The binder covers a patch of the bacterial protein XisI made of two neighbouring features: a loop carrying acidic side chains and exposed backbone, and a short helical stretch with two tyrosines, a lysine and a threonine. The binder itself is a helical miniprotein of 70 residues. All structures and outcomes here are computed, so even a plausible effect on binding remains an unmeasured prediction.

The target sequence is: MDKLESYRCCIQTLLEKYAQSKFLNNEAENQLFFDPIRNHYQLMRVGWKDLERIYYTVLHFDIKDGKIWLQHNATDVDVGQELMEMGVAQEDIVLGLHPAYKRPYTGYGIA

The starting binder is: SRKAAIARFLNSREGRRIDREVERIKENFGYMSDEEKEEAKRYYYRELVRLYPDDEDLAREIADILFAGQ

The predicted pose of the binder on its target:
Amino acid sequence: MDKLESYRCCIQTLLEKYAQSKFLNNEAENQLFFDPIRNHYQLMRVGWKDLERIYYTVLHFDIKDGKIWLQHNATDVDVGQELMEMGVAQEDIVLGLHPAYKRPYTGYGIA
Amino acid sequence: SRKAAIARFLNSREGRRIDREVERIKENFGYMSDEEKEEAKRYYYRELVRLYPDDEDLAREIADILFAGQ
């Protein structure tokens, strides 16, 4: 399996894991959005809790030039570490959710 | 180490929230007075000190990184 396909599998496996989270009620759902042609991968949470709108991105990854870009992370977890545990090279993880000048401080790749 | 602590901050949920808020404020600096800019910087420095009460130098260094380029 080539590196790009391996990274696609890592991202999808990770997002599917987070999509299995359970809720105390059934007013919200996890929605997976996978575009393997354009390499956009997203998990959203959508619903209502009484009058409160539940509508936000949980995790958003892109693959750009052979690297995994973390564009958004609403979890408590450093998900880059989970990707590394799955075999992703640390330098191939870019925290796109920080502006470029901050990325050298993250320990991950800088693009 | 100091380097590892900064990475842990930037990679944490609270660090990501603060980073996003500061970047939003920086996008609006052109519409803010010098006093408003300094108040914003003081506010986030105090928030960082709350996160790192035993290492104010770390809190200061993180604040400098967050507001760099302004």
């Amino acid at each position: 399996m080539d590196k790009l396909e391996s990274y696609r599998c890592c991202i999808q496996t990770l997002l599917e894991k987070y999509a299995q989270s359970k809720f105390l009620n059934n007013e919200a759902e996890n929605q997976l959005f996978f575009d393997p042609i354009r390499n956009h991968y997203q998990l959203m949470r959508v619903g209502w809790k009484d009058l409160e709108r539940i509508y936000y991105t949980v995790l958003h990854f892109d693959i750009k030039d052979g690297k995994i870009w973390l564009q958004h992370n609403a979890t408590d977890v450093d998900v880059g570490q989970e990707l590394m545990e799955m075999g992703v090279a640390q330098e191939d993880i870019v925290l796109g959710l920080h502006p470029a000048y901050k990325r050298p401080y993250t320990g991950y790749g800088i693009a | 180490s100091r380097k590892a602590a900064i990475a842990r901050f930037l990679n944490s949920r609270e660090g990501r929230r603060i980073d996003r808020e500061v970047e939003r404020i920086k996008e609006n600096f052109g519409y803010m007075s010098d006093e408003e800019k300094e108040e914003a910087k003081r506010y986030y420095y105090r928030e960082l000190v709350r996160l790192y009460p035993d290492d104010e130098d770390l809190a200061r260094e993180i604040a400098d990184i967050l507001f760099a380029g302004q």

At the outset, the binder's first helix lies against target Tyr105 and Thr106. Its second helix runs from target Asn73 and Asp76 to Lys102, and the end of its fourth meets target Tyr101. Each round edits the running best and is compared with it.

Round one, p.Arg13Thr, is superior to the starting design by the score. In the binder's second helix, Arg13 forms a salt bridge with target Asp76 and a hydrogen bond to the backbone of target Ala74, whereas the short threonine only grazes Asp76. Binder Leu10 also loses its hold on target His98, and binder Arg16 stops packing against target Asn73. These losses do not explain the gain, but the variant becomes the running best.

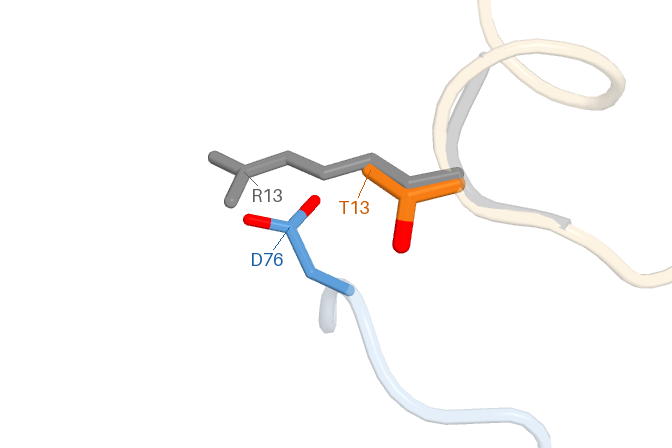
The p.Arg13Thr edit near target Asp76, with the old binder overlaid on the new pose, the old side chain gray, the new one orange and target residues blue. Dashes in these pictures mark polar contacts in a single prediction; the text goes by what most predictions agree on, which may be fewer bonds.

Next, p.Glu23Leu is predicted to destabilize the complex greatly. Glu23, farther along the second helix, pairs with the positive charge of target Lys102. Leucine cannot form that salt bridge and hardly reaches the lysine. Binder Leu10 also slips off target Thr106, and a new hydrogen bond from binder Asp19 to target His98 apparently fails to compensate.

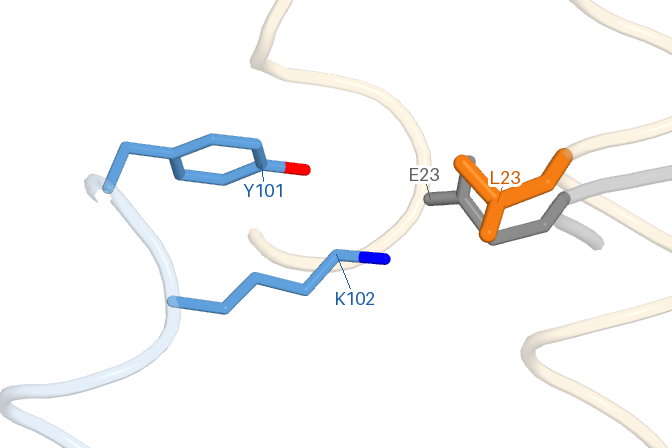
The p.Glu23Leu edit with target Tyr101 and Lys102.

At the same position, p.Glu23Arg is far inferior by the score. The model cannot place this binder reliably, so there are no new contacts to read. Repulsion is a plausible cause, since a positive side chain replaces the acidic partner of target Lys102.

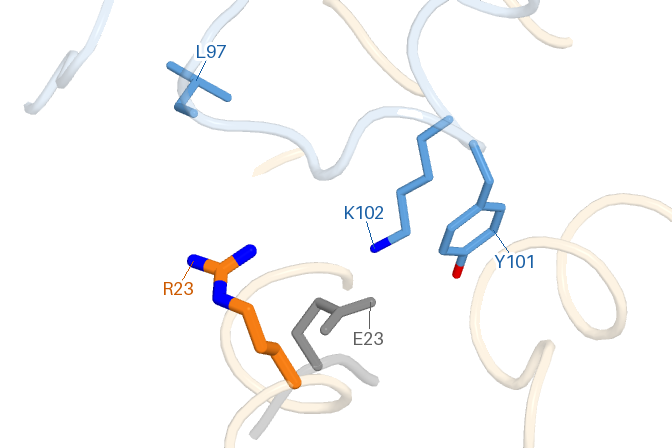
The p.Glu23Arg edit with target Leu97, Tyr101 and Lys102.

The pair p.Leu10Lys/p.Asn11Tyr brings a large predicted destabilization. In the first helix, Leu10 rests on target Tyr105 and Thr106, while Asn11 hydrogen-bonds to the Thr106 backbone. The variant has no dependable docked position. Either a charge in a nonpolar contact or a bulky ring replacing a small amide could be responsible, and this round cannot separate them.

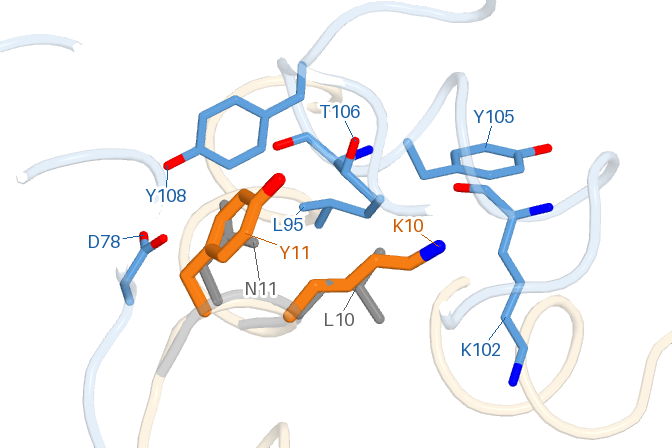
The p.Leu10Lys/p.Asn11Tyr variant overlaid on the earlier pose, with target residues including Asp78, Tyr105 and Thr106.

With p.Lys26Tyr, the design is again much inferior by the score. Binder Lys26, in the second helix, sits near the like charge of target Lys102, but it also hydrogen-bonds to target Tyr101. Tyrosine keeps no consistent contact with the target. Although binder Asp19 gains a bond to target His98, the result suggests that the lysine's hydrogen bond is worth more than relief from repulsion.

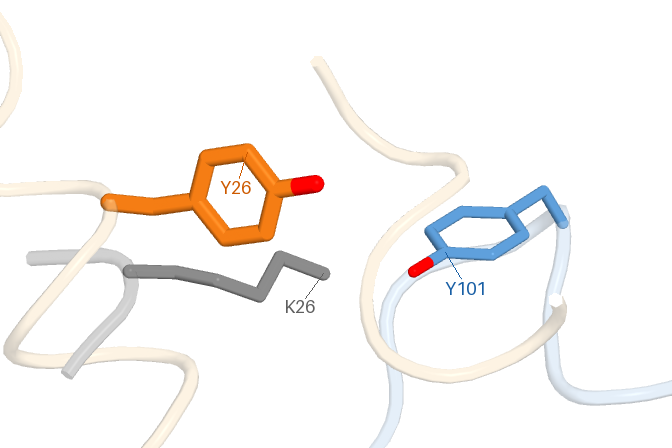
The p.Lys26Tyr edit with target Tyr101.

In round six, p.Ala68Gly is predicted to stabilize the complex. Ala68, in the binder's tail just past the fourth helix, packs against target Tyr101, whereas glycine makes a backbone hydrogen bond to it. Glycine allows backbone angles that other residues disfavor, which may let the tail turn into bonding position. The running best now carries Thr13 and Gly68.

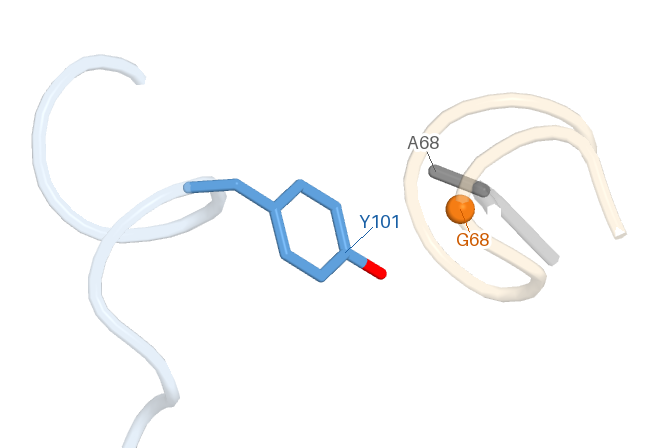
The p.Ala68Gly edit with target Tyr101.

The edit p.Glu23His proves far inferior by the score. The salt bridge to target Lys102 disappears, and histidine finds no lasting partner, though binder Asp19 again bonds to target His98. Nonpolar, positive and mostly neutral polar replacements have all fared badly here, which points to a need for negative charge.

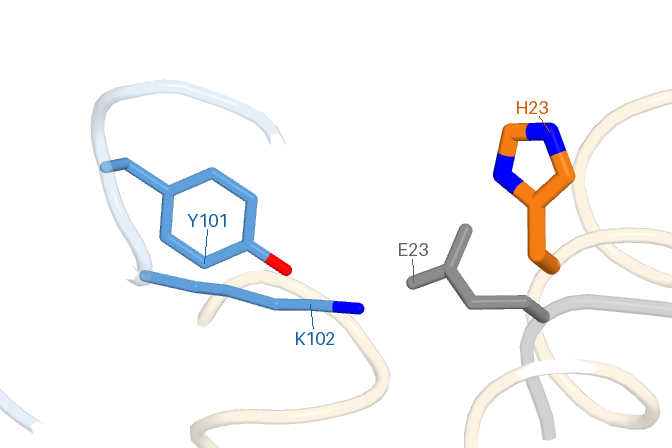
The p.Glu23His edit with target Tyr101 and Lys102.

One helical turn earlier, p.Asp19Arg is predicted to destabilize the complex severely. Binder Asp19 is the other salt-bridge partner of target Lys102. With arginine, the binder's placement becomes uncertain, probably because attraction has turned into repulsion.

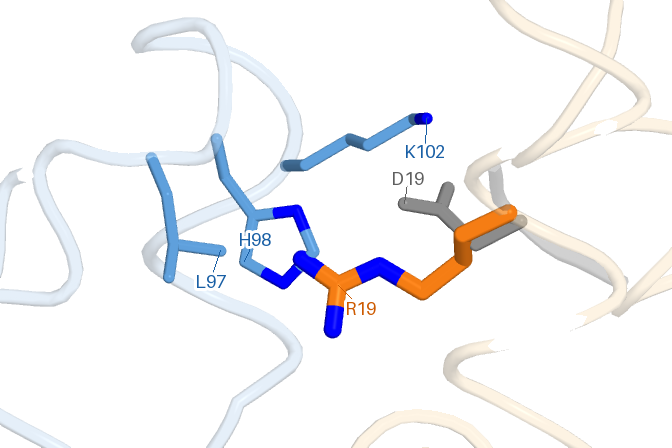
The p.Asp19Arg variant overlaid on the earlier pose, with target Leu97, His98 and Lys102.

The edit p.Asp19Ser is inferior by the score, though less drastically. Serine trades the salt bridge for hydrogen bonds to target His98 and Lys102. Binder Leu10 and Arg16 recover their contacts with target His98 and Asn73, respectively. However, binder Gly68 loses its bond to target Tyr101, and binder Thr13 loses one it makes in the running best to the backbone of target Asp76. A small hydroxyl seems only a partial substitute for the charge.

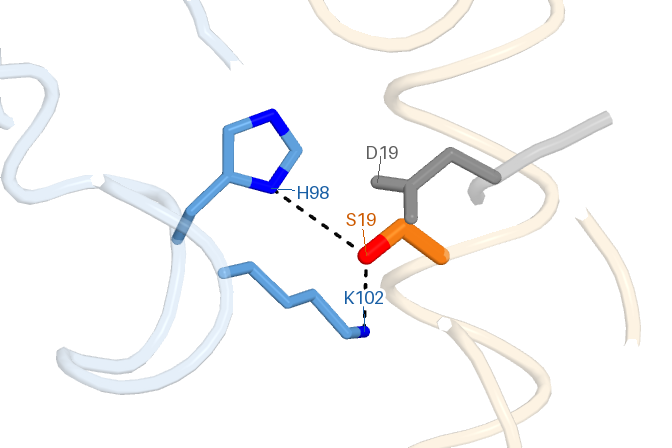
The p.Asp19Ser edit with target His98 and Lys102.

For p.Leu10Asp, the prediction is strong destabilization. Binder Leu10 provides a nonpolar surface for target Tyr105 and Thr106, and with aspartate no trustworthy complex emerges. Removing water from a charged group is costly, which may explain this result and could also apply to the earlier lysine.

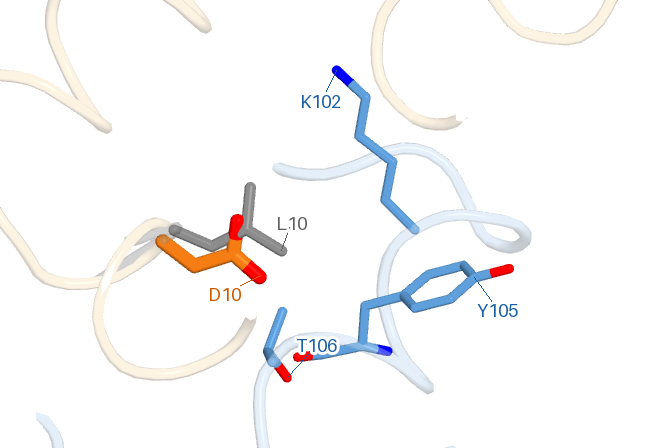
The p.Leu10Asp variant overlaid on the earlier pose, with target Lys102, Tyr105 and Thr106.

Nearby in the first helix, p.Ala7Asn comes out far inferior by the score. Like alanine, asparagine packs against target Thr106, and a hydrogen bond between its backbone and that of target Tyr105 even appears. The contacts offer no explanation, although asparagine is larger than alanine and generally less suited to helices.

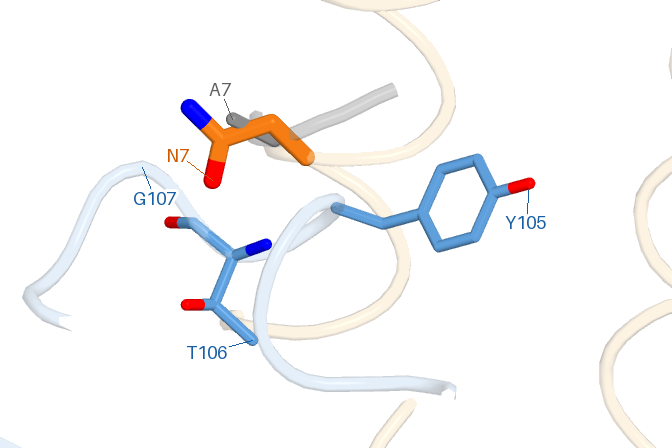
The p.Ala7Asn edit with target Tyr105, Thr106 and Gly107.

A large predicted destabilization also follows p.Ile6Leu. Binder Ile6 packs against target Tyr105, while leucine merely brushes it. The two side chains have the same atoms but branch at different points, so shape appears to matter here beyond simple hydrophobicity.

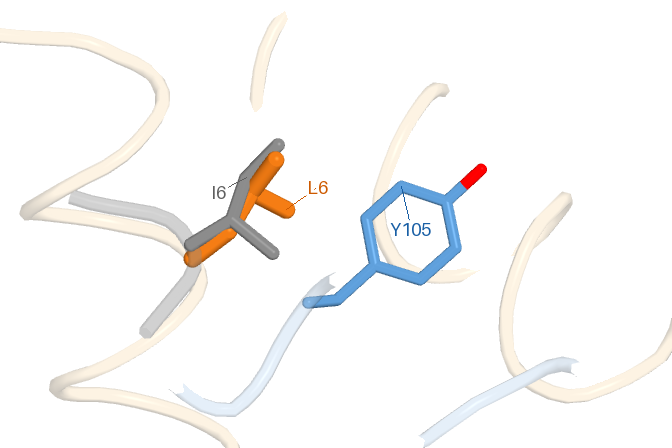
The p.Ile6Leu edit with target Tyr105.

Round thirteen, p.Thr13Arg/p.Arg16Met, is superior by the score. The restored Arg13 replaces threonine's hydrogen bond to the backbone of target Asp76 with packing and a salt bridge. One turn along the second helix, Met16 lies against target Asp76 and Val77, giving up the bonds that Arg16 makes to the backbone of target Asn73 and Thr75. Binder Arg20 takes over those bonds. The gain may come from adding nonpolar packing while keeping the backbone satisfied, but neither edit can be credited alone. Both join Gly68 in the running best.

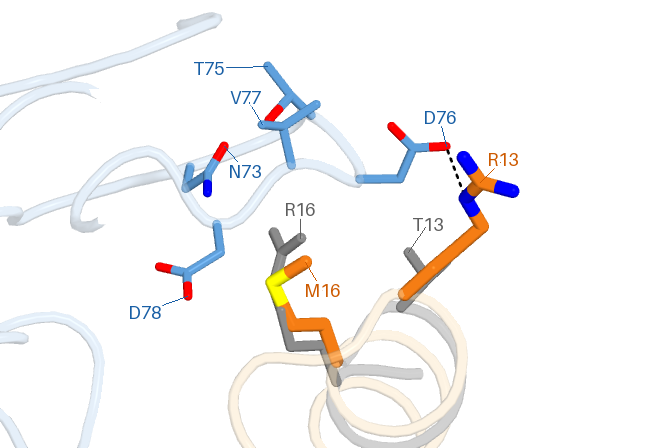
The p.Thr13Arg/p.Arg16Met edits with target Asn73, Thr75, Asp76, Val77 and Asp78.

In the fourth helix, p.Leu66Phe is predicted to destabilize the complex. The backbone hydrogen bond from this position to target Tyr101 survives, but binder Leu10 no longer packs against target Thr106. The larger ring may shift the binder's helices enough to loosen that contact.

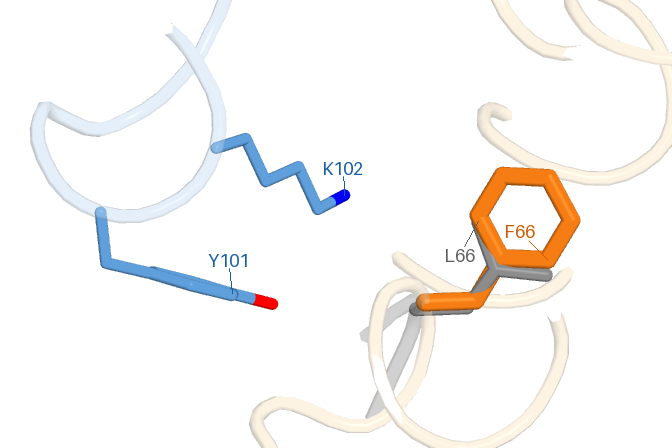
The p.Leu66Phe edit with target Tyr101 and Lys102.

By the score, p.Arg13Tyr/p.Asp19Gln is far inferior. It removes the binder's salt bridges from Arg13 to target Asp76 and from Asp19 to target Lys102, and the model settles on no reliable arrangement. Losing the acid is a reasonable suspect given the other edits at position 19, but the tyrosine may contribute too.

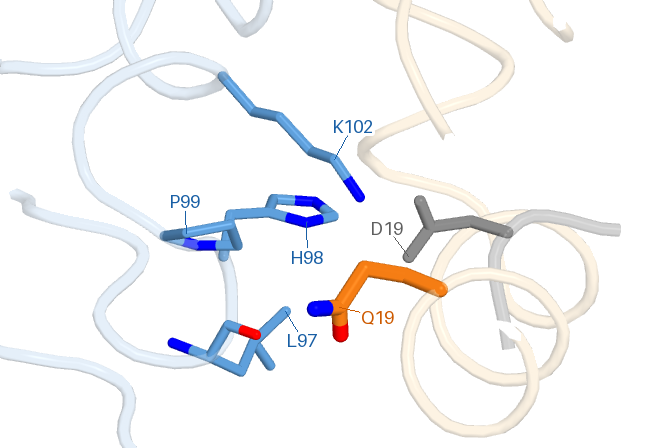
The p.Asp19Gln edit of this pair, with target Leu97, His98, Pro99 and Lys102.

The combination p.Asp19Leu/p.Phe67Tyr is predicted to destabilize the complex sharply. Before the edits, binder Asp19 pairs with target Lys102, while Phe67 in the fourth helix makes only glancing contact with target Tyr101. Afterward, the docking is too uncertain to interpret. The lost charge again fits the outcome, though the added hydroxyl is not tested separately.

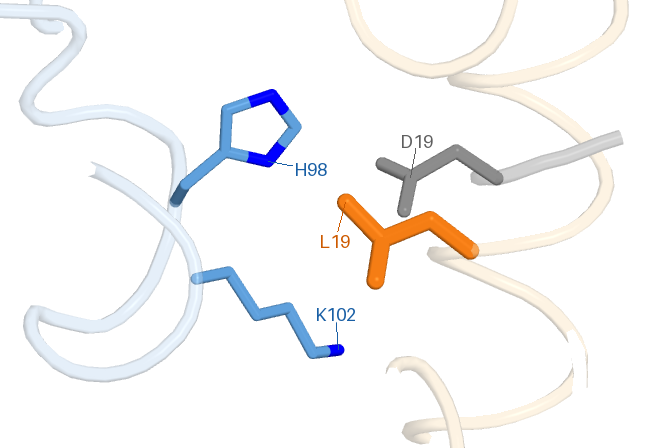
The p.Asp19Leu edit of this pair, with target His98 and Lys102.

The best design overall is the one from round thirteen: SRKAAIARFLNSREGMRIDREVERIKENFGYMSDEEKEEAKRYYYRELVRLYPDDEDLAREIADILFGGQ

Because position 13 has returned to arginine, it differs from the start only by p.Arg16Met/p.Ala68Gly. It is far superior to the start by the score, and its interface is predicted with confidence.

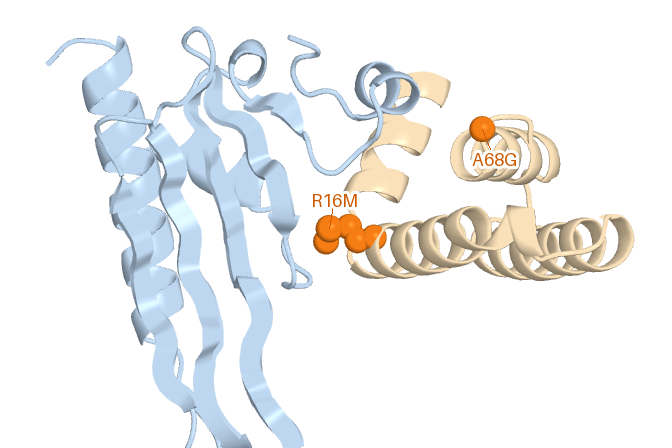
The whole final complex, with the target pale blue, the binder pale orange and side chains that differ from the start shown as orange spheres.

Against this target, the predictions favor acids at binder positions 19 and 23, both facing target Lys102. Target Tyr105 and Thr106 are best met by closely fitting nonpolar side chains, namely binder Ile6, a small Ala7 and Leu10, with Asn11 bonding to the target backbone. Target Tyr101 takes hydrogen bonds from binder Lys26 and from the backbone of Ile65, Leu66 and a flexible Gly68. Around target Asp76, the favored combination is binder Arg13 for charge, Met16 for packing and Arg20 for backbone bonds, although threonine at 13 does well alongside Arg16. The predictions disfavor neutralizing or reversing either acid, placing charge at position 10, changing the branching at 6, using asparagine at 7, and introducing aromatic rings at 26 or 66.